Biochemist: Which surface does this nanobody cover on its target, the tRNA threonylcarbamoyladenosine biosynthesis protein TsaE from Planctomycetota?

The target sequence is: MNILRENRDDLSSTTLHMQTRGVEETVMLGNRIGALLQPSDVIALIGQLGAGKTHLVKGIAEGVGIKDRSVVTSPSYILMNHYRGKLPIYHFDAYRLESPEEMYDIDCMEFFWGDGVSVIEWADKIMECLPDEHINITMETINNTTRDILISYSGERHKDFMKGLRVMLSA

The starting nanobody is: EVQLVESGGGVVQPGGSLRLSCVASRITVSTHPMAWYRQTPGNQRDWLATIESKGKTYYADSVKGRFTVSRDNAKNTVYLQMNSLRPEDTALYYCRDFNLNYWGQGTLVTVSS

The predicted pose of the binder on its target:
């Protein structure tokens, strides 16, 4: 993994900019993120179709302690998958949503404020539904193997998460 | 240390009302999201309601329209107004500082005829 120079002009304590090369590095980043998550954390995951979003979620599932990450698949047709464990993952995909109303139909707030971690692919379509304090992850394809990744938060809840992630990635 | 002290629980008939209070010390309730949960024996805590620092509120579907979360910044207190109580609302009710993940000791609500 290659940590790019932190943007010191742009809230550098709340933002981490990096690149991954290949699927294995993207999964490893997810593992590091997952190891730092707590109940009721919400991750807004934004990026192009066919990028590494679901690979990142596989890593996150491993990092929170879910034993078989191979069960992680994109829930784009069914809206949400639930991966059971000590810290469960509620994996949403908002790709096909036309309105936030469809999220309310499954009582999404009970997941966001509940006992597990919510990871939402295509979250830009439903930003108004998210808790004000959540983790943003943007993924962009640079080339066949390289992804440009921006991890950010606002407020105070996730500052220890970000501090821990910087330490783990700087090693 | 941060303390959250819940009060206002008690015994009430079905259809009745109660107002729970959560008094905070060593934090300011208006700067952190504050939430209410409840727990029955042998079960995990269920989320009920949240009031965010800017005042936006959220409710679980099971209590929407019956419960209202609010706060009084001058008293550093968060409230849960519970109306139209049902026997299934019987539980130990907890207040939580969401940012610090800190919980109170709980207050018992019993709804029985």

Structural biologist: It covers a helical patch bearing M109, E110 and W113, along with nearby loops that include S40, D132 and R157. The binder's W47, T50, E52, Y58 and F98 gather around the target's W113, and its Y37 hydrogen-bonds to that residue's backbone. Numbering runs sequentially along each chain, with no antibody scheme. Every structure and binding outcome here comes from computational prediction, not from measurement.

Biochemist: What does K56→H do in the binder's CDR2?

Structural biologist: It is predicted to stabilize the complex. The lysine hydrogen-bonds to the backbone of target E128, whereas histidine lies against target D132 and hydrogen-bonds to it. A compact polar ring may suit that aspartate well. CDR3 also shifts, giving up contacts with target R157 and gaining some with Q38 and P39. This variant becomes the parent sequence, on which further substitutions are made.

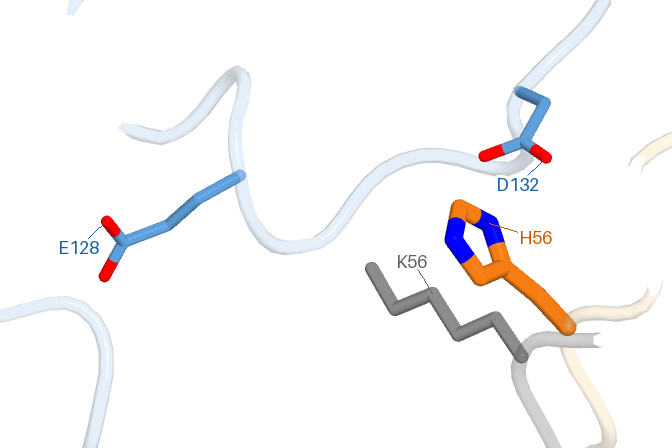
K56→H near target E128 and D132, with the old side chain gray, the new one orange and target residues blue. These views use one predicted model apiece and draw its polar contacts as dashes; the description keeps to bonds found in a majority of the models.

Biochemist: And P33→Q, in CDR1?

Structural biologist: That ranks far lower than the parent sequence. Proline rests against the target's W113 and R157, and with glutamine the nanobody has no reliable placement. A longer, polar side chain may fit poorly beside the tryptophan.

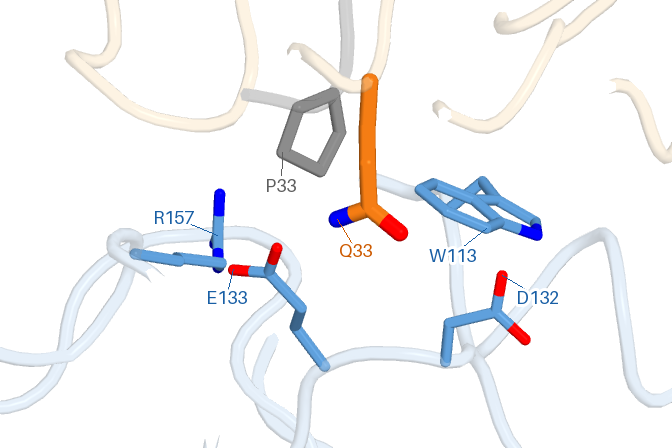
P33→Q with target W113, D132, E133 and R157.

Biochemist: How about R96→D together with L100→V, both in CDR3?

Structural biologist: The pair gives a large predicted loss. In the parent sequence, R96 hydrogen-bonds to target S40 and the backbone of P39, while L100 only grazes target D160. The variant's binding geometry is uncertain. Aspartate lacks arginine's reach and hydrogen-bond donors, a plausible cause, but this variant cannot separate the two substitutions.

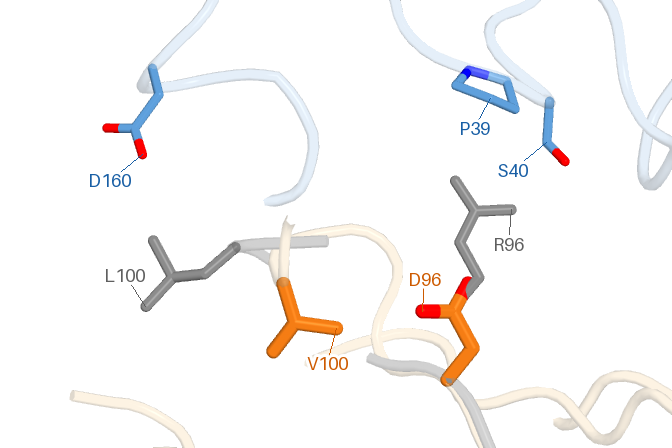
R96→D and L100→V overlaid on the parent's pose, with target P39, S40 and D160.

Biochemist: What happens with T31→K in CDR1?

Structural biologist: It comes out far behind in the prediction. Threonine makes only glancing contact with target E156, and the lysine variant settles into no dependable arrangement. The contacts don't explain so large an effect.

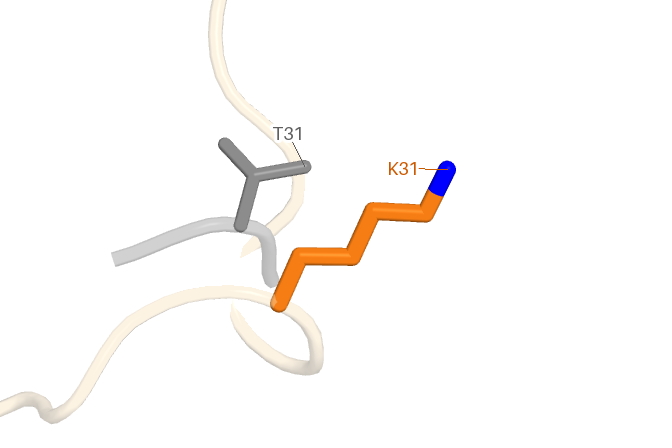
T31→K, with no target residue close enough to be drawn.

Biochemist: And R96→V by itself?

Structural biologist: It is predicted to destabilize the complex greatly. Valine's side chain cannot replace the hydrogen bonds to target P39 and S40, and no convincing complex emerges. Replacing the arginine is enough for a large loss even with L100 intact, which suggests that it anchors CDR3 to this target loop.

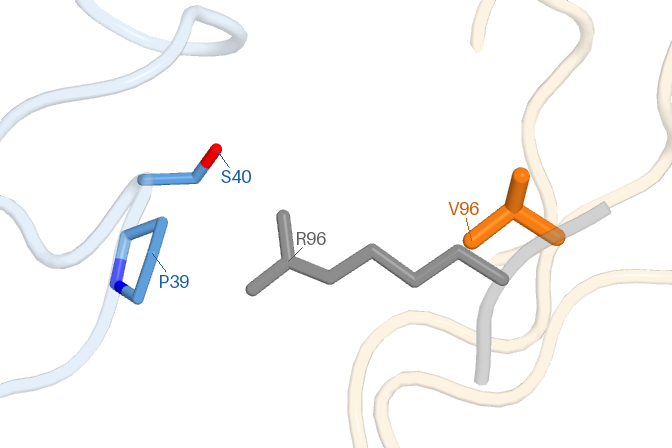
R96→V with target P39 and S40.

Biochemist: What about reversing a charge in CDR2, with E52→K?

Structural biologist: That variant ranks far lower. E52 sits against target W113, P131 and D132 and hydrogen-bonds to the D132 backbone. With two acids so close, lysine looks attractive on paper, yet it leaves the binding mode unresolved. Glutamate's fit and backbone bond may outweigh the repulsion.

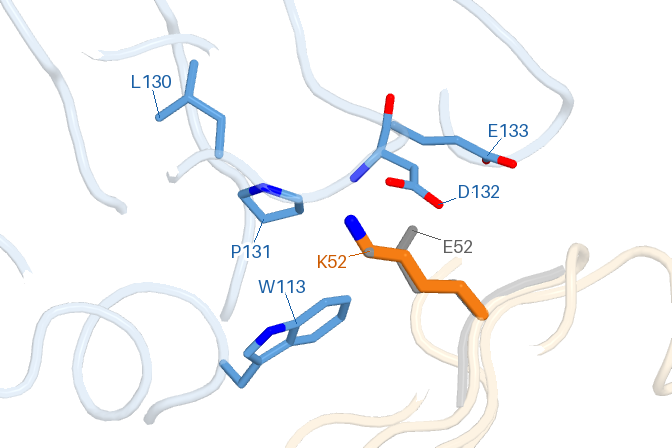
E52→K overlaid on the parent's pose, with target W113, P131, D132 and E133.

Biochemist: How does F98→P fare in CDR3?

Structural biologist: It brings a large predicted gain. Phenylalanine contacts target S40, W113 and R157; proline keeps the W113 contact and makes a backbone hydrogen bond to R157. The binder's N99 now also lies against R157 and hydrogen-bonds to it, while its N101 leaves target Q38. Removing the bulky ring may let the loop sit more comfortably. P98 joins H56 in the parent sequence.

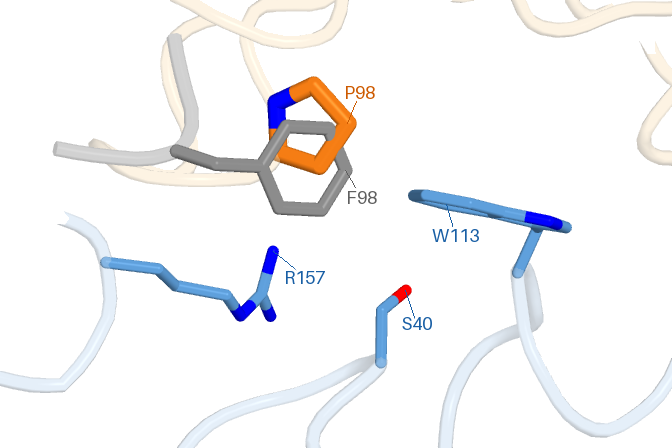
F98→P with target S40, W113 and R157.

Biochemist: What does T50→Y do in CDR2?

Structural biologist: The prediction puts it far behind. Threonine sits directly against target W113, and with tyrosine the nanobody cannot be placed with any certainty. There is probably too little room for a large ring beside the tryptophan.

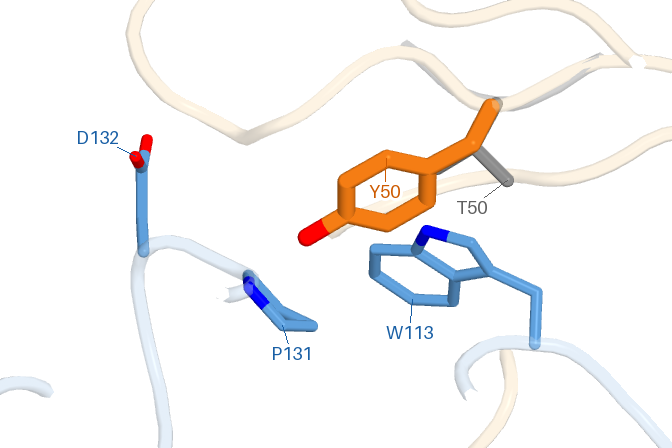
T50→Y overlaid on the parent's pose, with target W113, P131 and D132.

Biochemist: And P33→A in CDR1 combined with Y58→V in CDR2?

Structural biologist: Together they come out ahead in the prediction. Both smaller side chains still touch target W113, although position 58 loses its contact with target M109 and binder N99 loses its hydrogen bond to R157. Compact nonpolar groups may fit better around the tryptophan, but the contacts show no obvious source of the gain, and neither substitution can be credited alone. Both enter the parent sequence.

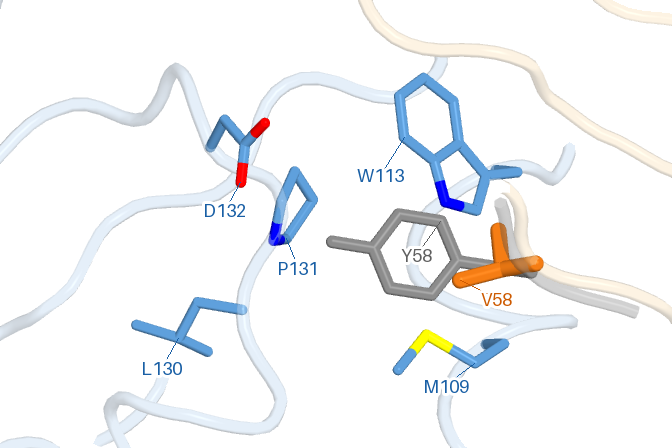
Y58→V with target M109, W113, L130, P131 and D132.

Biochemist: What about T31→V in CDR1 with K54→R in CDR2?

Structural biologist: This is a large predicted loss. Position 31 still just brushes target E156, and the arginine adds faint contacts with target S154 and G155 to the one with D132. Elsewhere, binder S53 and N99 gain hydrogen bonds to E133 and R157 respectively, and binder V58 reaches M109. However, binder R96 loses its bonds to P39 and S40. That anchor may matter more than the new contacts, though I can't tell which substitution disturbs it.

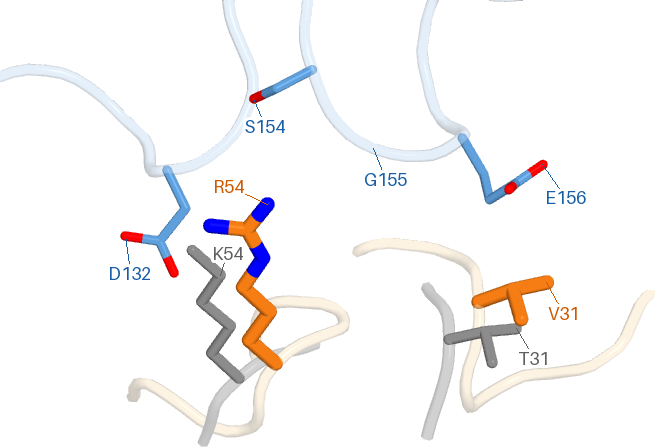
T31→V and K54→R with target D132, S154, G155 and E156.

Biochemist: How does a neutral residue do at position 52, with E52→N?

Structural biologist: It ranks far lower, with no trustworthy bound arrangement. Asparagine removes the like-charge pairing with target D132, but it is shorter than glutamate. It may fail to reach the D132 backbone while staying against W113 and P131.

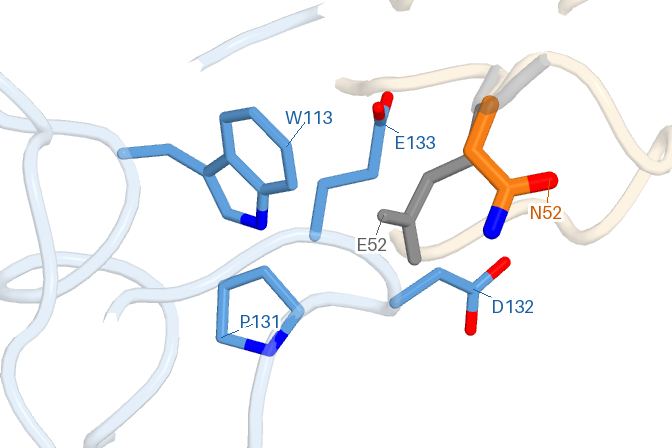
E52→N overlaid on the parent's pose, with target W113, P131, D132 and E133.

Biochemist: And T50→Y now that the parent sequence carries A33 and V58?

Structural biologist: Again it is predicted to destabilize the complex severely. Threonine's contact with target W113 gives way to an ill-defined interface. Shrinking other residues around the tryptophan apparently does not make room for tyrosine here.

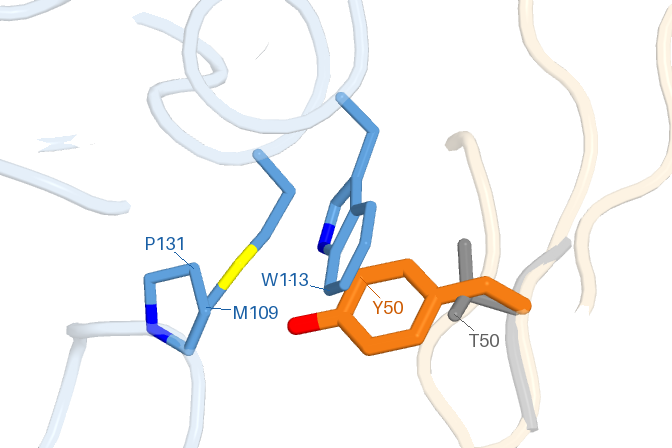
T50→Y overlaid on the parent's pose, with target M109, W113 and P131.

Biochemist: What comes of P98→A with L100→W in CDR3?

Structural biologist: The variant ranks about level, so the parent sequence stays. Alanine touches target W113 as proline does. Leucine at 100 skims target Q38, and tryptophan only skims Q38 and D160, so its extra bulk seems to find little to engage.

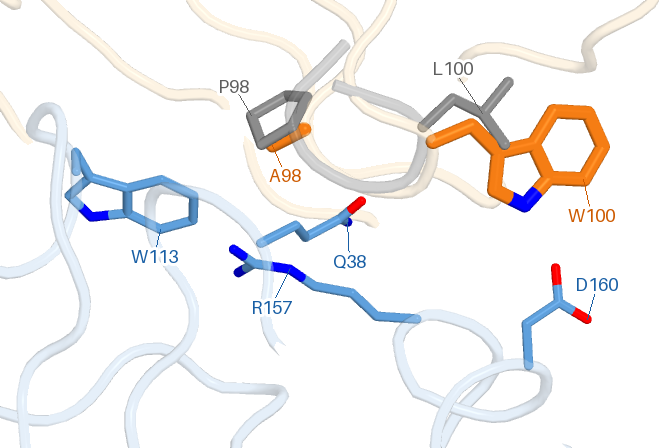
P98→A and L100→W with target Q38, W113, R157 and D160.

Biochemist: And P98→S alone?

Structural biologist: The prediction is essentially unchanged, and proline is kept. Serine has only light contact with target W113 and R157, where proline rests firmly on W113. This suggests that the earlier gain owes more to removing phenylalanine than to proline's rigidity or packing.

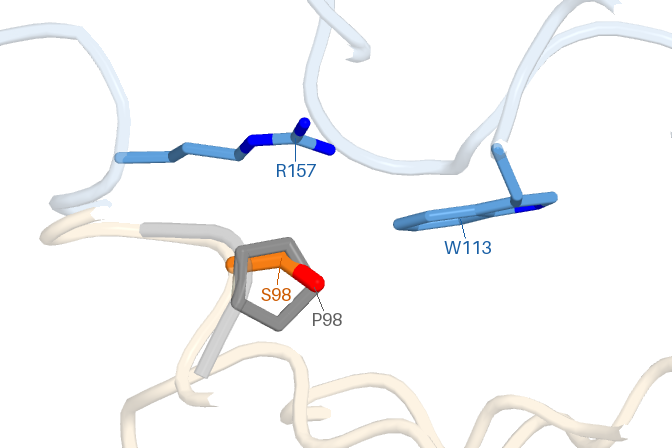
P98→S with target W113 and R157.

Biochemist: What about P98→Y?

Structural biologist: It falls far behind in the prediction. With tyrosine replacing the proline beside target W113, the nanobody finds no well-defined position. Proline, alanine and serine are all accommodated, while both aromatic residues do much worse, so size is the likely constraint.

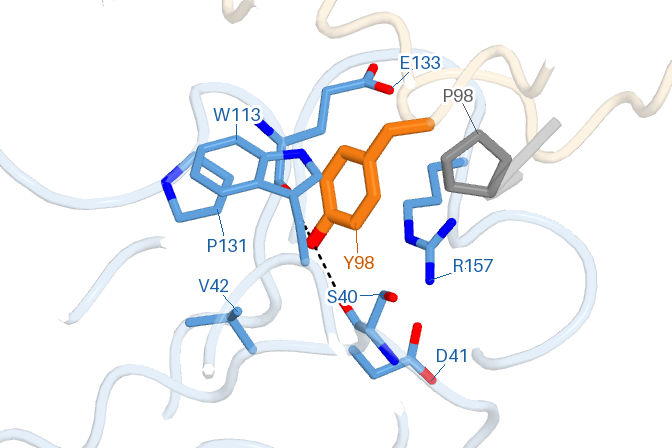
P98→Y with target residues including S40, W113, P131 and R157.

Biochemist: How does H32→Y in CDR1 turn out?

Structural biologist: It gives a large predicted loss. Histidine has no persistent contact with the target, whereas tyrosine lies against target E156 and R157, and binder T31 also closes on E156. These added contacts don't account for the result, and they show that touching more of the target need not improve predicted binding.

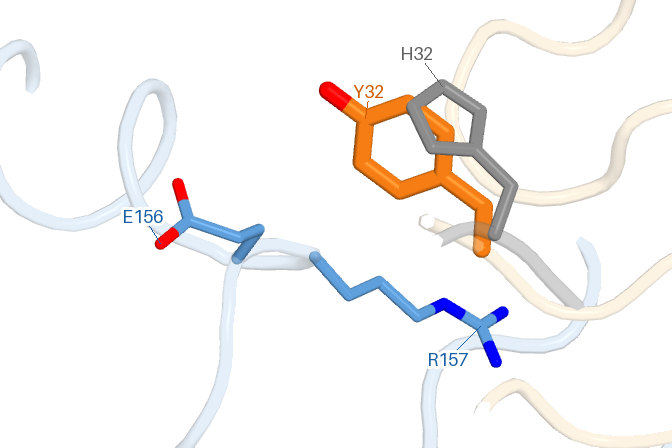
H32→Y with target E156 and R157.

Biochemist: What does V58→G do in CDR2?

Structural biologist: That ranks much lower. Valine presses against target W113; glycine loses that contact and only grazes M109. Position 58 seems able to do without an aromatic ring but still to need a nonpolar side chain. Glycine may also loosen the backbone.

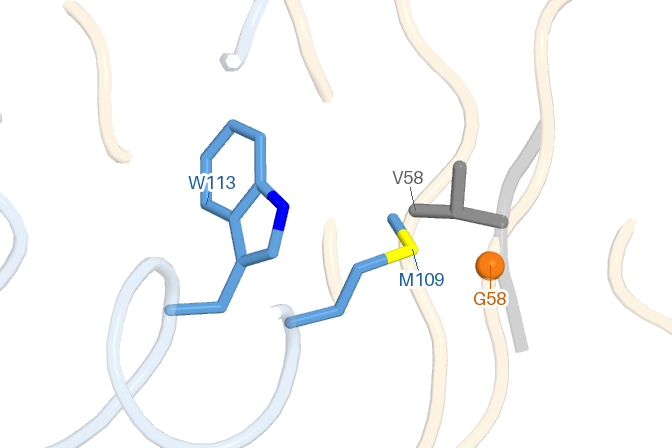
V58→G with target M109 and W113.

Biochemist: And E52→R?

Structural biologist: Arginine is predicted to destabilize the complex sharply. No credible interface replaces the one in which glutamate meets target W113, P131 and D132. As with lysine and asparagine, the likeliest reading is that glutamate's shape and backbone hydrogen bond matter more than the neighboring negative charge.

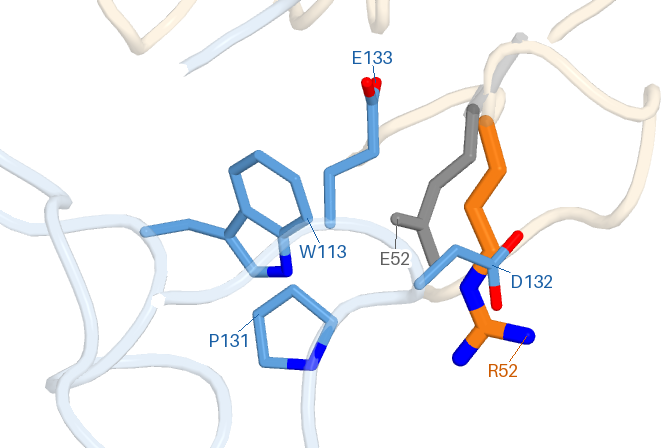
E52→R overlaid on the parent's pose, with target W113, P131, D132 and E133.

Biochemist: Which design ranks highest overall?

Structural biologist: The one carrying P33→A, K56→H, Y58→V and F98→P. It ranks far higher than the starting nanobody, and its interface is predicted with confidence.

Its sequence is: EVQLVESGGGVVQPGGSLRLSCVASRITVSTHAMAWYRQTPGNQRDWLATIESKGHTVYADSVKGRFTVSRDNAKNTVYLQMNSLRPEDTALYYCRDPNLNYWGQGTLVTVSS

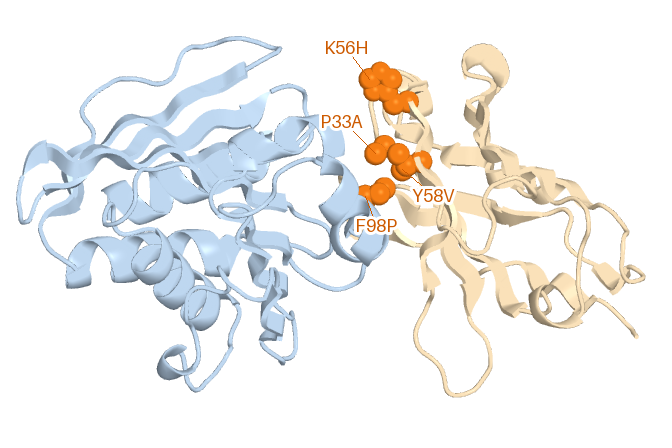
The whole final complex, with the target pale blue, the binder pale orange and side chains that differ from the start as orange spheres.

Biochemist: So what does this target want from a binder?

Structural biologist: The predictions favor compact side chains around the target's W113, supplied here by the binder's A33, T50, V58 and P98, with serine or alanine also tolerated at 98. In the framework, W47 covers target M109, E110 and W113, and Y37 bonds to the W113 backbone, though no variant tests either position.

Around that center, the predictions favor specific polar partners: glutamate at 52 for the backbone of target D132, histidine at 56 against the same aspartate, and arginine at 96 for target P39 and S40.

They disfavor tyrosine at 32 or 50, aromatic rings at 98, glutamine at 33, lysine at 31 and glycine at 58. They also argue against replacing the binder's E52 or R96, even where a simple reading of nearby charges invites it.